Side-chain replacements in a minibinder against a DUF302 protein

The target is a DUF302 domain-containing protein from Bacillota.

Target sequence: MANGPFIPYKMVSWLTTVREDIPTGLSYEALVTAFERKMGHWDRDAETALVKEHASWDKVQQAFDQMAGSHGLMIFSKIDQGRLVSLHNGIKKCVLYIVGNGVVAEPILTIDIRASLFVPFRVCLYDNGNPAGAIISYERPSSFLATLNQSALYPYGSLLDHRMNGVVQCILRKCQNQTL

Starting binder sequence: MKKYQKLKSLKEIEEMSAEELIEIAQELNEAEDFKYYKKVLDGVKKYYDDKHIIEVIQMMYDDDKKEWKAEQ

Here is the predicted structure of the unmutated complex.
């Protein structure tokens, strides 16, 4: 059978995930810069070319390794929510990123295609005046993948947690070093 | 907290859980023992019968070694 259960009628599931909200000690602008420095950037044209030529998976892996940032993640989409909504009722500092890695997504989607809802995953950066600085906010990949009840997803959730925590810890260490 | 310890035999990997193997990889990264980390990865490839764990431990090793080299 393919990648996940057949759904013969409307199914409603209640999900519990784990969200981290992490103060960084940085200004919003500095956090955005630091975050984007750790992430790669998805190249849509390169992916389109790989698909069109029916590239080997080895070639796909090489291309995605080149796109990936220092921790194996890349930005698929950036939505600067703050720039639009700041036109009304004051300045809002928030941005939503969609991040991940298509090479990691392949085994995840092979195990359960319903994971298409969760990967690539969301990361938000925001600042609402918190004295501890701007916030990194995201749902732990292990927690949202666990909602699919596929034990084979566990290692991939753990990998994505590891990569995202690596990015966060690098940003936190840089902040600590700068205040010295 | 777990104390970093080498396995008595890499054949022990065959009987370990996914959680135990991922935890060992994390401990080896923290200890910066990349020579032994590579031996554990090779042991996972040789003795473990779950392709997803094998793939993830390989990816963790590659990530962790790349970061360690960048810090040297």
């Amino acid at each position: 059978m393919a990648n996940g259960p057949f759904i013969p009628y409307k199914m409603v599931s209640w999900l519990t995930t784990v969200r981290e909200d992490i103060p960084t000690g940085l200004s919003y602008e500095a956090l955005v810069t630091a975050f984007e420095r750790k992430m790669g950037h998805w190249d849509r044209d390169a992916e389109t070319a790989l698909v069109k030529e029916h590239a080997s998976w080895d070639k796909v892996q090489q291309a995605f390794d080149q796109m990936a940032g220092s921790h194996g993640l890349m930005i698929f989409s950036k939505i600067d929510q703050g720039r639009l909504v700041s036109l009304h009722n004051g300045i809002k500092k928030c941005v939503l990123y969609i991040v991940g890695n298509g090479v990691v997504a392949e085994p995840i989607l092979t195990i359960d295609i319903r994971a298409s809802l969760f990967v690539p995953f969301r990361v938000c950066l925001y600042d609402n005046g918190n004295p501890a600085g701007a916030i990194i906010s995201y749902e732990r990949p292990s927690s949202f993948l666990a909602t699919l009840n596929q034990s084979a997803l566990y290692p991939y959730g753990s990998l994505l947690d590891h990569r995202m925590n690596g990015v966060v810890q690098c940003i936190l260490r840089k902040c600590q070093n700068q205040t010295l | 907290m777990k104390k970093y310890q080498k396995l008595k035999s890499l054949k022990e990997i065959e009987e370990m859980s996914a959680e135990e193997l991922i935890e060992i990889a994390q401990e080896l990264n923290e200890a910066e023992d990349f020579k032994y980390y590579k031996k554990v990865l090779d042991g996972v490839k040789k003795y473990y019968d779950d392709k997803h764990i094998i793939e993830v431990i390989q990816m963790m090793y590659d990530d962790d070694k790349k970061e360690w080299k960048a810090e040297q």

All structures and binding effects here are computed, not measured, and may be mistaken.

What happens with tryptophan in place of the binder's Glu19 and valine in place of its His52?

Prediction: The mutant comes out far behind the starting design. Glu19 lay against target Tyr154, while His52 touched target Ile111 and Tyr156 and hydrogen-bonded to the latter. The mutant cannot be placed reliably on the target, and neither replacement can be blamed alone.

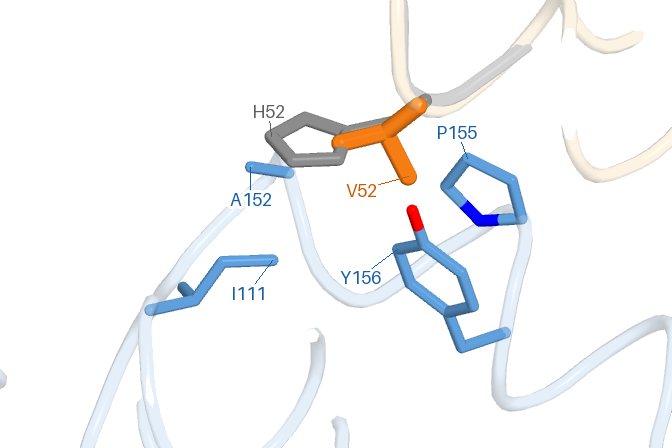
Valine in place of His52, overlaid on the earlier pose near target Ile111 and Tyr156, with the old side chain gray, the new one orange and target residues blue. Throughout, dashed lines are the polar contacts of just the one model drawn; a bond that most other predictions lack is treated as absent in the text.

How does valine in place of the binder's Glu71 fare?

Prediction: The effect is strongly negative. Glu71 formed a salt bridge with target Arg173, which uncharged valine cannot do. That loss may be why no dependable binding position emerges.

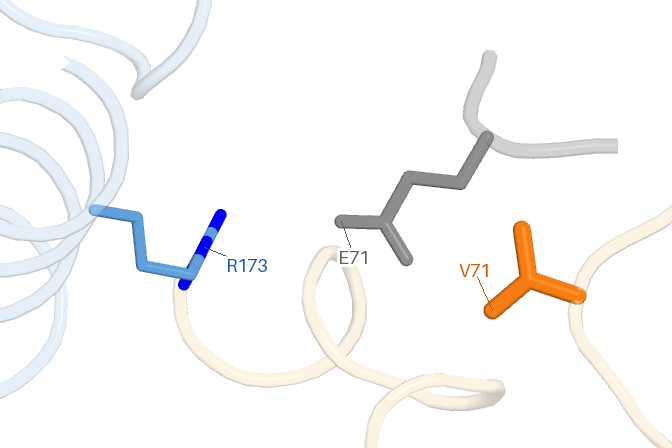
Valine in place of Glu71, overlaid on the earlier pose beside target Arg173.

What does leucine in place of the binder's Gln26 do?

Prediction: This mutant comes out ahead and becomes the best design so far. Glutamine had no lasting contact with the target, whereas leucine rests against target His162. A nonpolar side chain probably suits the face of that ring.

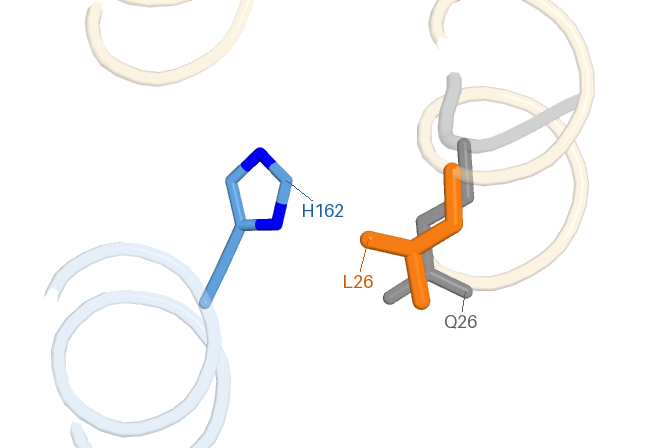
Leucine in place of Gln26, with target His162.

What follows from methionine in place of the binder's Ile22 and threonine in place of its Val56?

Prediction: The pair falls far behind the best design so far. Residue 22 trades target Ser158 for Tyr154 and Pro155. Threonine keeps valine's contacts with target Pro155 and Tyr156 but brings a hydroxyl to a largely nonpolar patch. Either change could be costly.

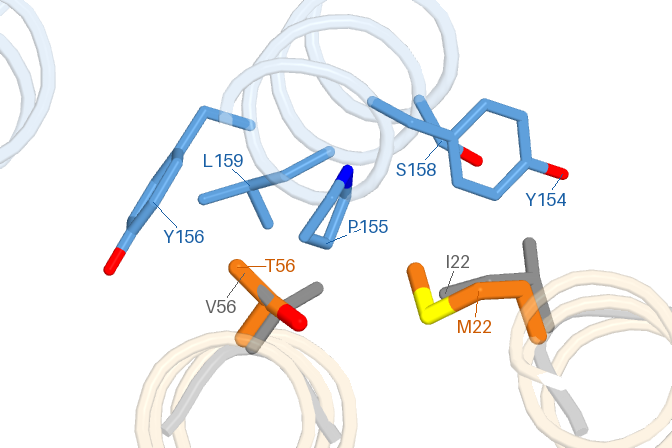
Methionine in place of Ile22 and threonine in place of Val56, with target Tyr154, Pro155, Tyr156 and Ser158.

How does aspartate in place of the binder's Glu19 compare?

Prediction: It has a large negative effect, and the bound arrangement becomes uncertain. The charge is unchanged, so glutamate's extra length may be needed to reach target Tyr154.

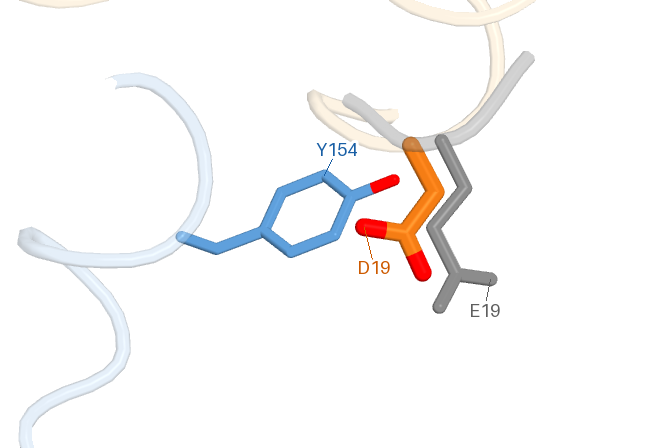
Aspartate in place of Glu19, with target Tyr154.

What about valine in place of the binder's Met60?

Prediction: The mutant lands far behind. In the best design so far, Met60 leans on target His162. Short, branched valine may not span that gap, though there is no trustworthy model of the complex to confirm this.

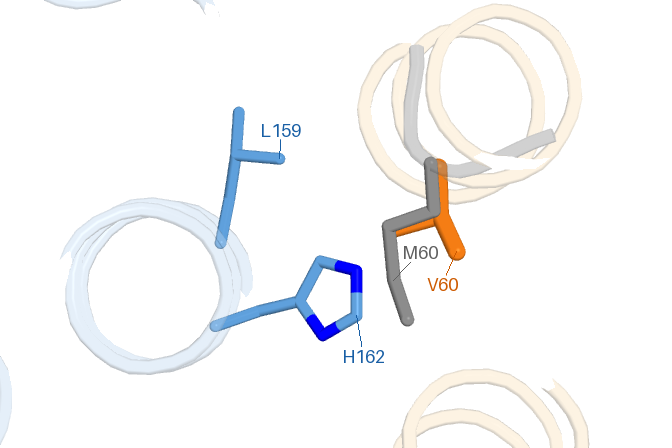
Valine in place of Met60, with target Leu159 and His162.

What happens with valine in place of the binder's Ile53?

Prediction: The effect is positive, and Val53 is carried forward with Leu26. Valine touches target Pro155 as isoleucine did, and binder Val56 regains a contact with target Leu159 seen in the starting design. The smaller side chain may let the helix settle closer.

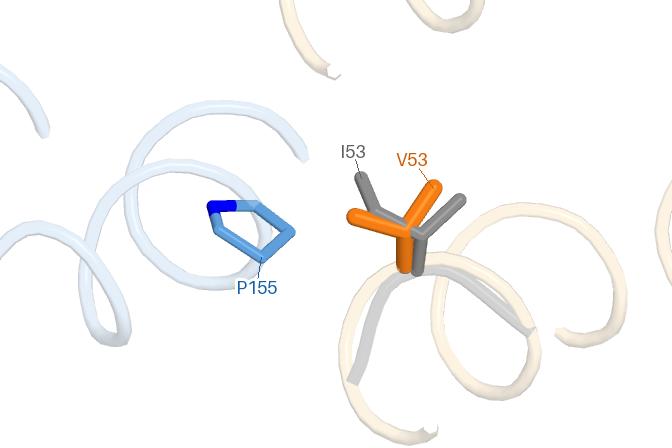
Valine in place of Ile53, with target Pro155.

What does lysine in place of the binder's Asp49 do?

Prediction: The mutant is about level with the best design so far and is not kept. Neither side chain at this loop position engages the target steadily, which probably explains why reversing the charge matters little.

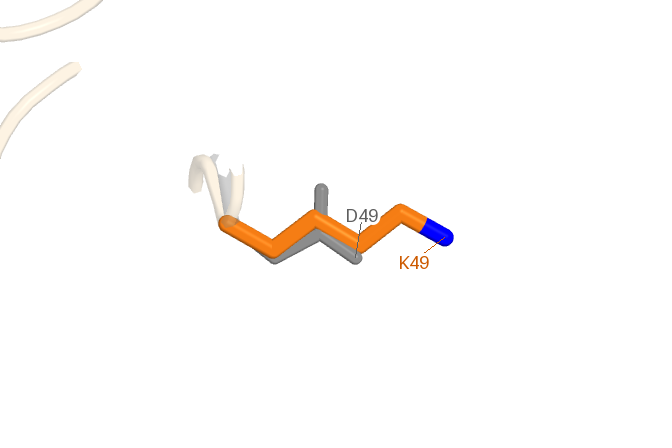
Lysine in place of Asp49, with no target residue close enough to draw.

How does asparagine in place of the binder's Asp62 fare?

Prediction: The effect is roughly neutral, so Asp62 stays. It sits on the fourth helix, which supplies much of the interface, yet neither it nor asparagine holds a contact with the target.

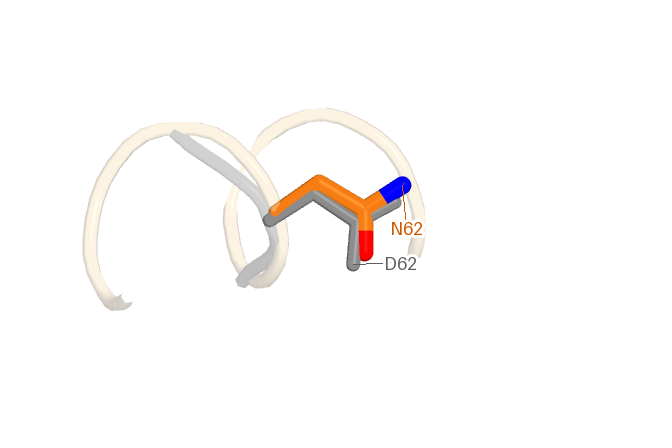
Asparagine in place of Asp62, with no target residue nearby.

What follows from tryptophan in place of the binder's Glu55 and isoleucine in place of its Met60?

Prediction: Together they put the mutant far behind. Tryptophan exchanges a hydrogen bond to target Tyr156 for packing against target Val104, Tyr156 and Leu159, and residue 60 still meets target His162. However, binder Ala18, Val53 and Asp64 lose their packing against target Tyr154, Pro155 and His162, respectively. The bulky ring may wedge the surfaces apart, although isoleucine could also contribute.

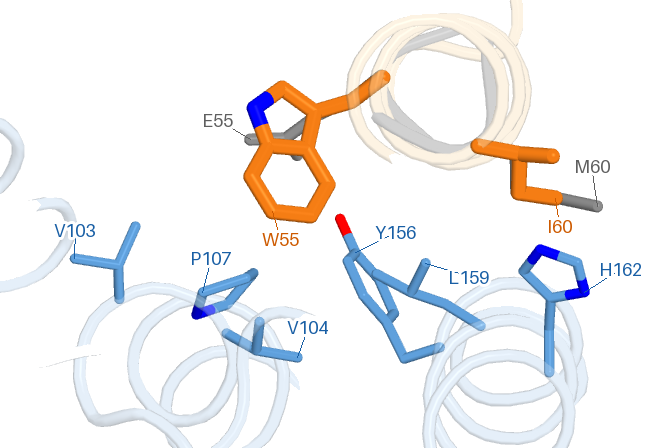
Tryptophan in place of Glu55 and isoleucine in place of Met60, with target Val104, Tyr156, Leu159 and His162.

What about lysine in place of the binder's Leu26?

Prediction: A strongly negative effect follows. Leucine's contact with target His162 disappears, and lysine finds no steady partner. Like the earlier glutamine, it has a polar tip that probably prefers water.

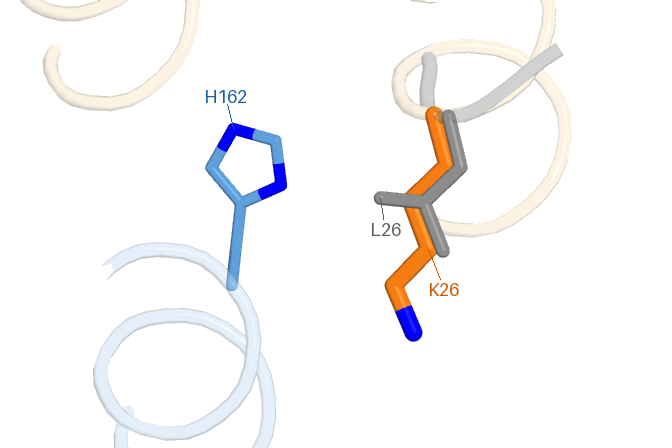
Lysine in place of Leu26, with target His162.

How do tyrosine in place of the binder's Glu15 and glycine in place of its Glu32 compare?

Prediction: Little changes, and neither is retained. Position 15 in the first helix and position 32 in a loop lack persistent target contacts both before and after.

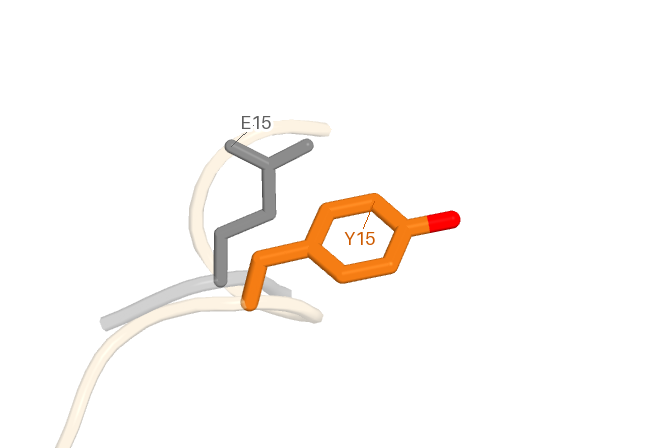
Tyrosine in place of Glu15, with no target residue in drawing range.

What happens when lysine in place of the binder's Asp49 comes with leucine in place of its Lys65?

Prediction: The result is a near tie, leaving the best design so far unchanged. Neither the loop position nor position 65 on the fourth helix holds on to the target with either side chain.

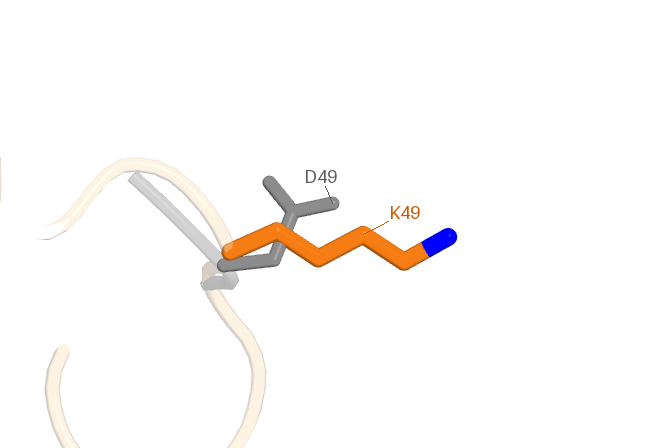
Lysine in place of Asp49, with no target residue near enough to show.

What do glutamine in place of the binder's Lys6 and alanine in place of its Glu55 do?

Prediction: The mutant comes out ahead, and both replacements are carried forward. Loop residue 6 has no steady target contact in either form. Alanine gives up glutamate's hydrogen bond to target Tyr156 and only grazes that residue, so the contacts do not explain the gain. Alanine's preference for helices might help, but its share cannot be separated from glutamine's.

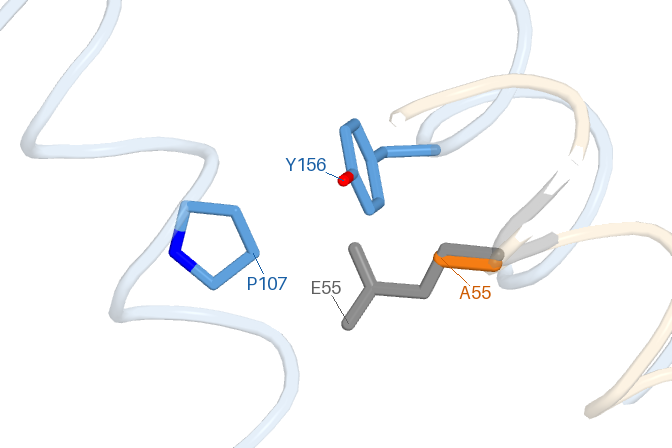
Alanine in place of Glu55, with target Pro107 and Tyr156.

How do tyrosine in place of the binder's Leu26 and leucine in place of its Val53 fare?

Prediction: Their combined effect is large and negative. Tyrosine stays against target His162 and adds a hydrogen bond to the backbone of target Ser158, but Leu53 scarcely meets target Pro155, where valine had packed. Either larger side chain may spoil the fit.

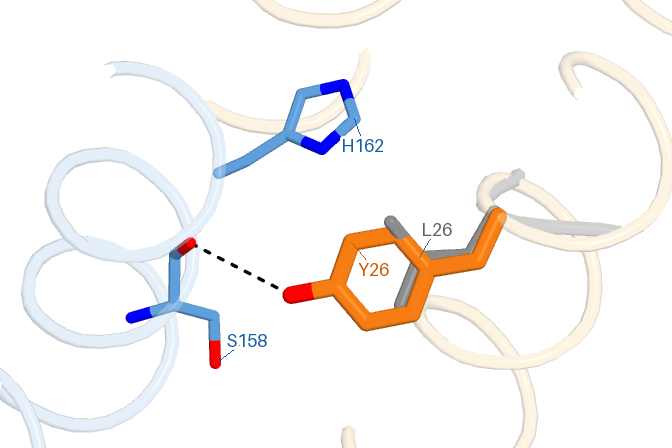
Tyrosine in place of Leu26, with target Ser158 and His162.

What follows from proline in place of the binder's Asp64?

Prediction: This mutant falls behind. Aspartate's hydrogen bond and packing with target His162 vanish, and the binder shifts, perhaps because proline distorts the helix. Binder Lys66 and Trp68 now meet target Asp65, the lysine forming a salt bridge, while binder Ala18, Ile22 and Val53 leave target Tyr154, Ser158 and Pro155.

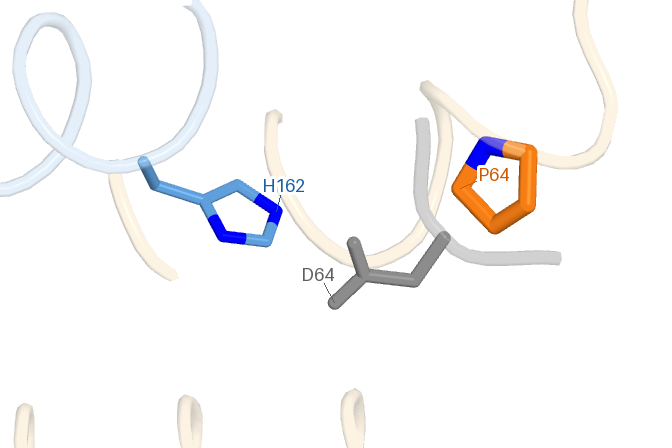
Proline in place of Asp64, with target His162.

What does methionine in place of the binder's His52 do?

Prediction: It leaves the mutant far behind. Methionine still lies against target Ile111 and Tyr156, but the hydrogen bond to Tyr156 is gone, and binder Val56 loses touch with target Leu159. Nonpolar contact alone seems a poor substitute for histidine's rigid, hydrogen-bonding ring.

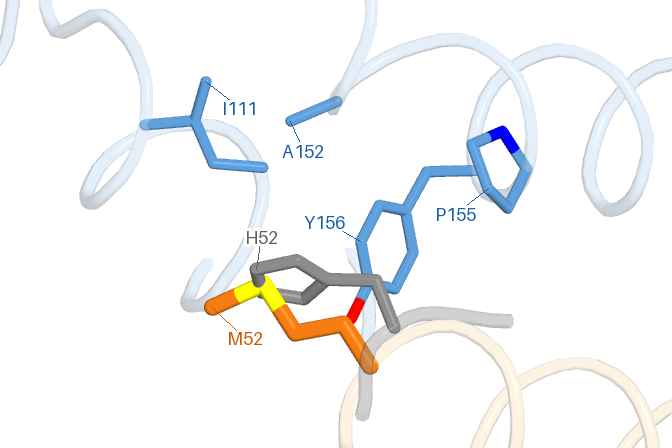
Methionine in place of His52, with target Ile111, Ala152, Pro155 and Tyr156.

How does glutamate in place of the binder's Asp64 compare?

Prediction: The effect is negative. Glutamate keeps the charge but loses the hydrogen bond and packing with target His162, suggesting that length matters. Binder Asn29 bonds to that histidine instead, and binder Met60 gains contact with target Ser158 and Leu159. Against this, binder Ile22 leaves Ser158, and binder Glu71 loses its salt bridge to target Arg173.

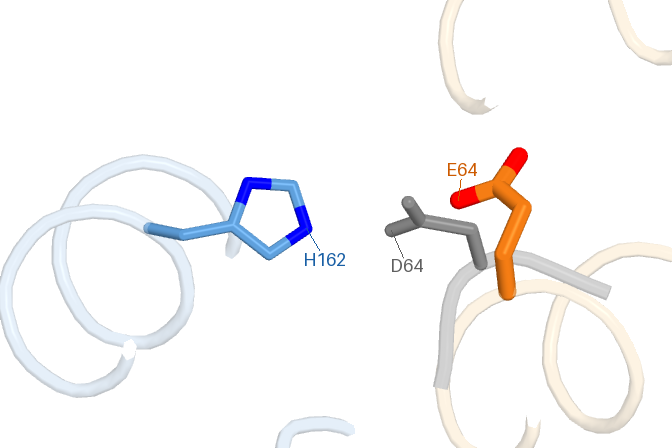
Glutamate in place of Asp64, with target His162.

The best design overall comes out far ahead of the start in the prediction, with a confidently modelled interface. It has glutamine in place of Lys6, leucine in place of Gln26, valine in place of Ile53 and alanine in place of Glu55.

Final sequence: MKKYQQLKSLKEIEEMSAEELIEIALELNEAEDFKYYKKVLDGVKKYYDDKHVIAVIQMMYDDDKKEWKAEQ

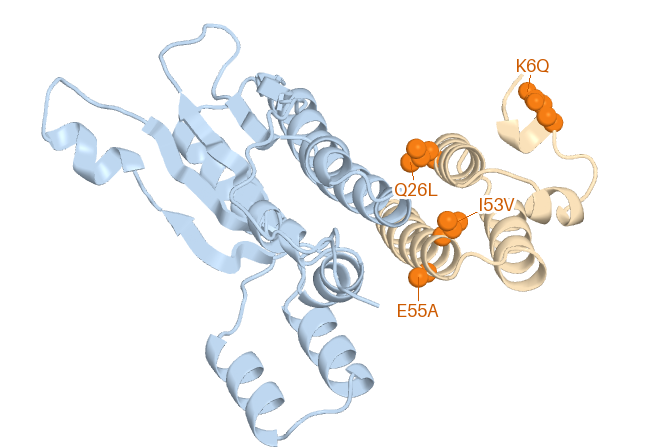
The whole final complex, with the target pale blue, the binder pale orange and side chains that differ from the start as orange spheres.

Against this target, the predictions favor two helices fitted closely over the stretch from Tyr154 to Arg163. On the binder's second helix, Ala18 and the long acidic Glu19 meet target Tyr154, Ile22 meets Ser158, and nonpolar Leu26 covers His162. On its fourth helix, compact Val53 and Val56 sit against target Pro155, Val56 and Met59 cover Leu159, and long, flexible Met60 reaches His162. A small residue appears acceptable at binder position 55.

The favored polar partners are binder His52 for target Tyr156, the short Asp64 for target His162, Asp63 for target Arg163, and Glu67 and Glu71 for target Arg173. The predictions argue against shortening binder residues 19 or 60, putting lysine at 26, or giving up His52, Asp64 or Glu71. Less certainly, since these replacements came in pairs, they also disfavor added bulk at 26, 53 or 55 and a polar group at 56.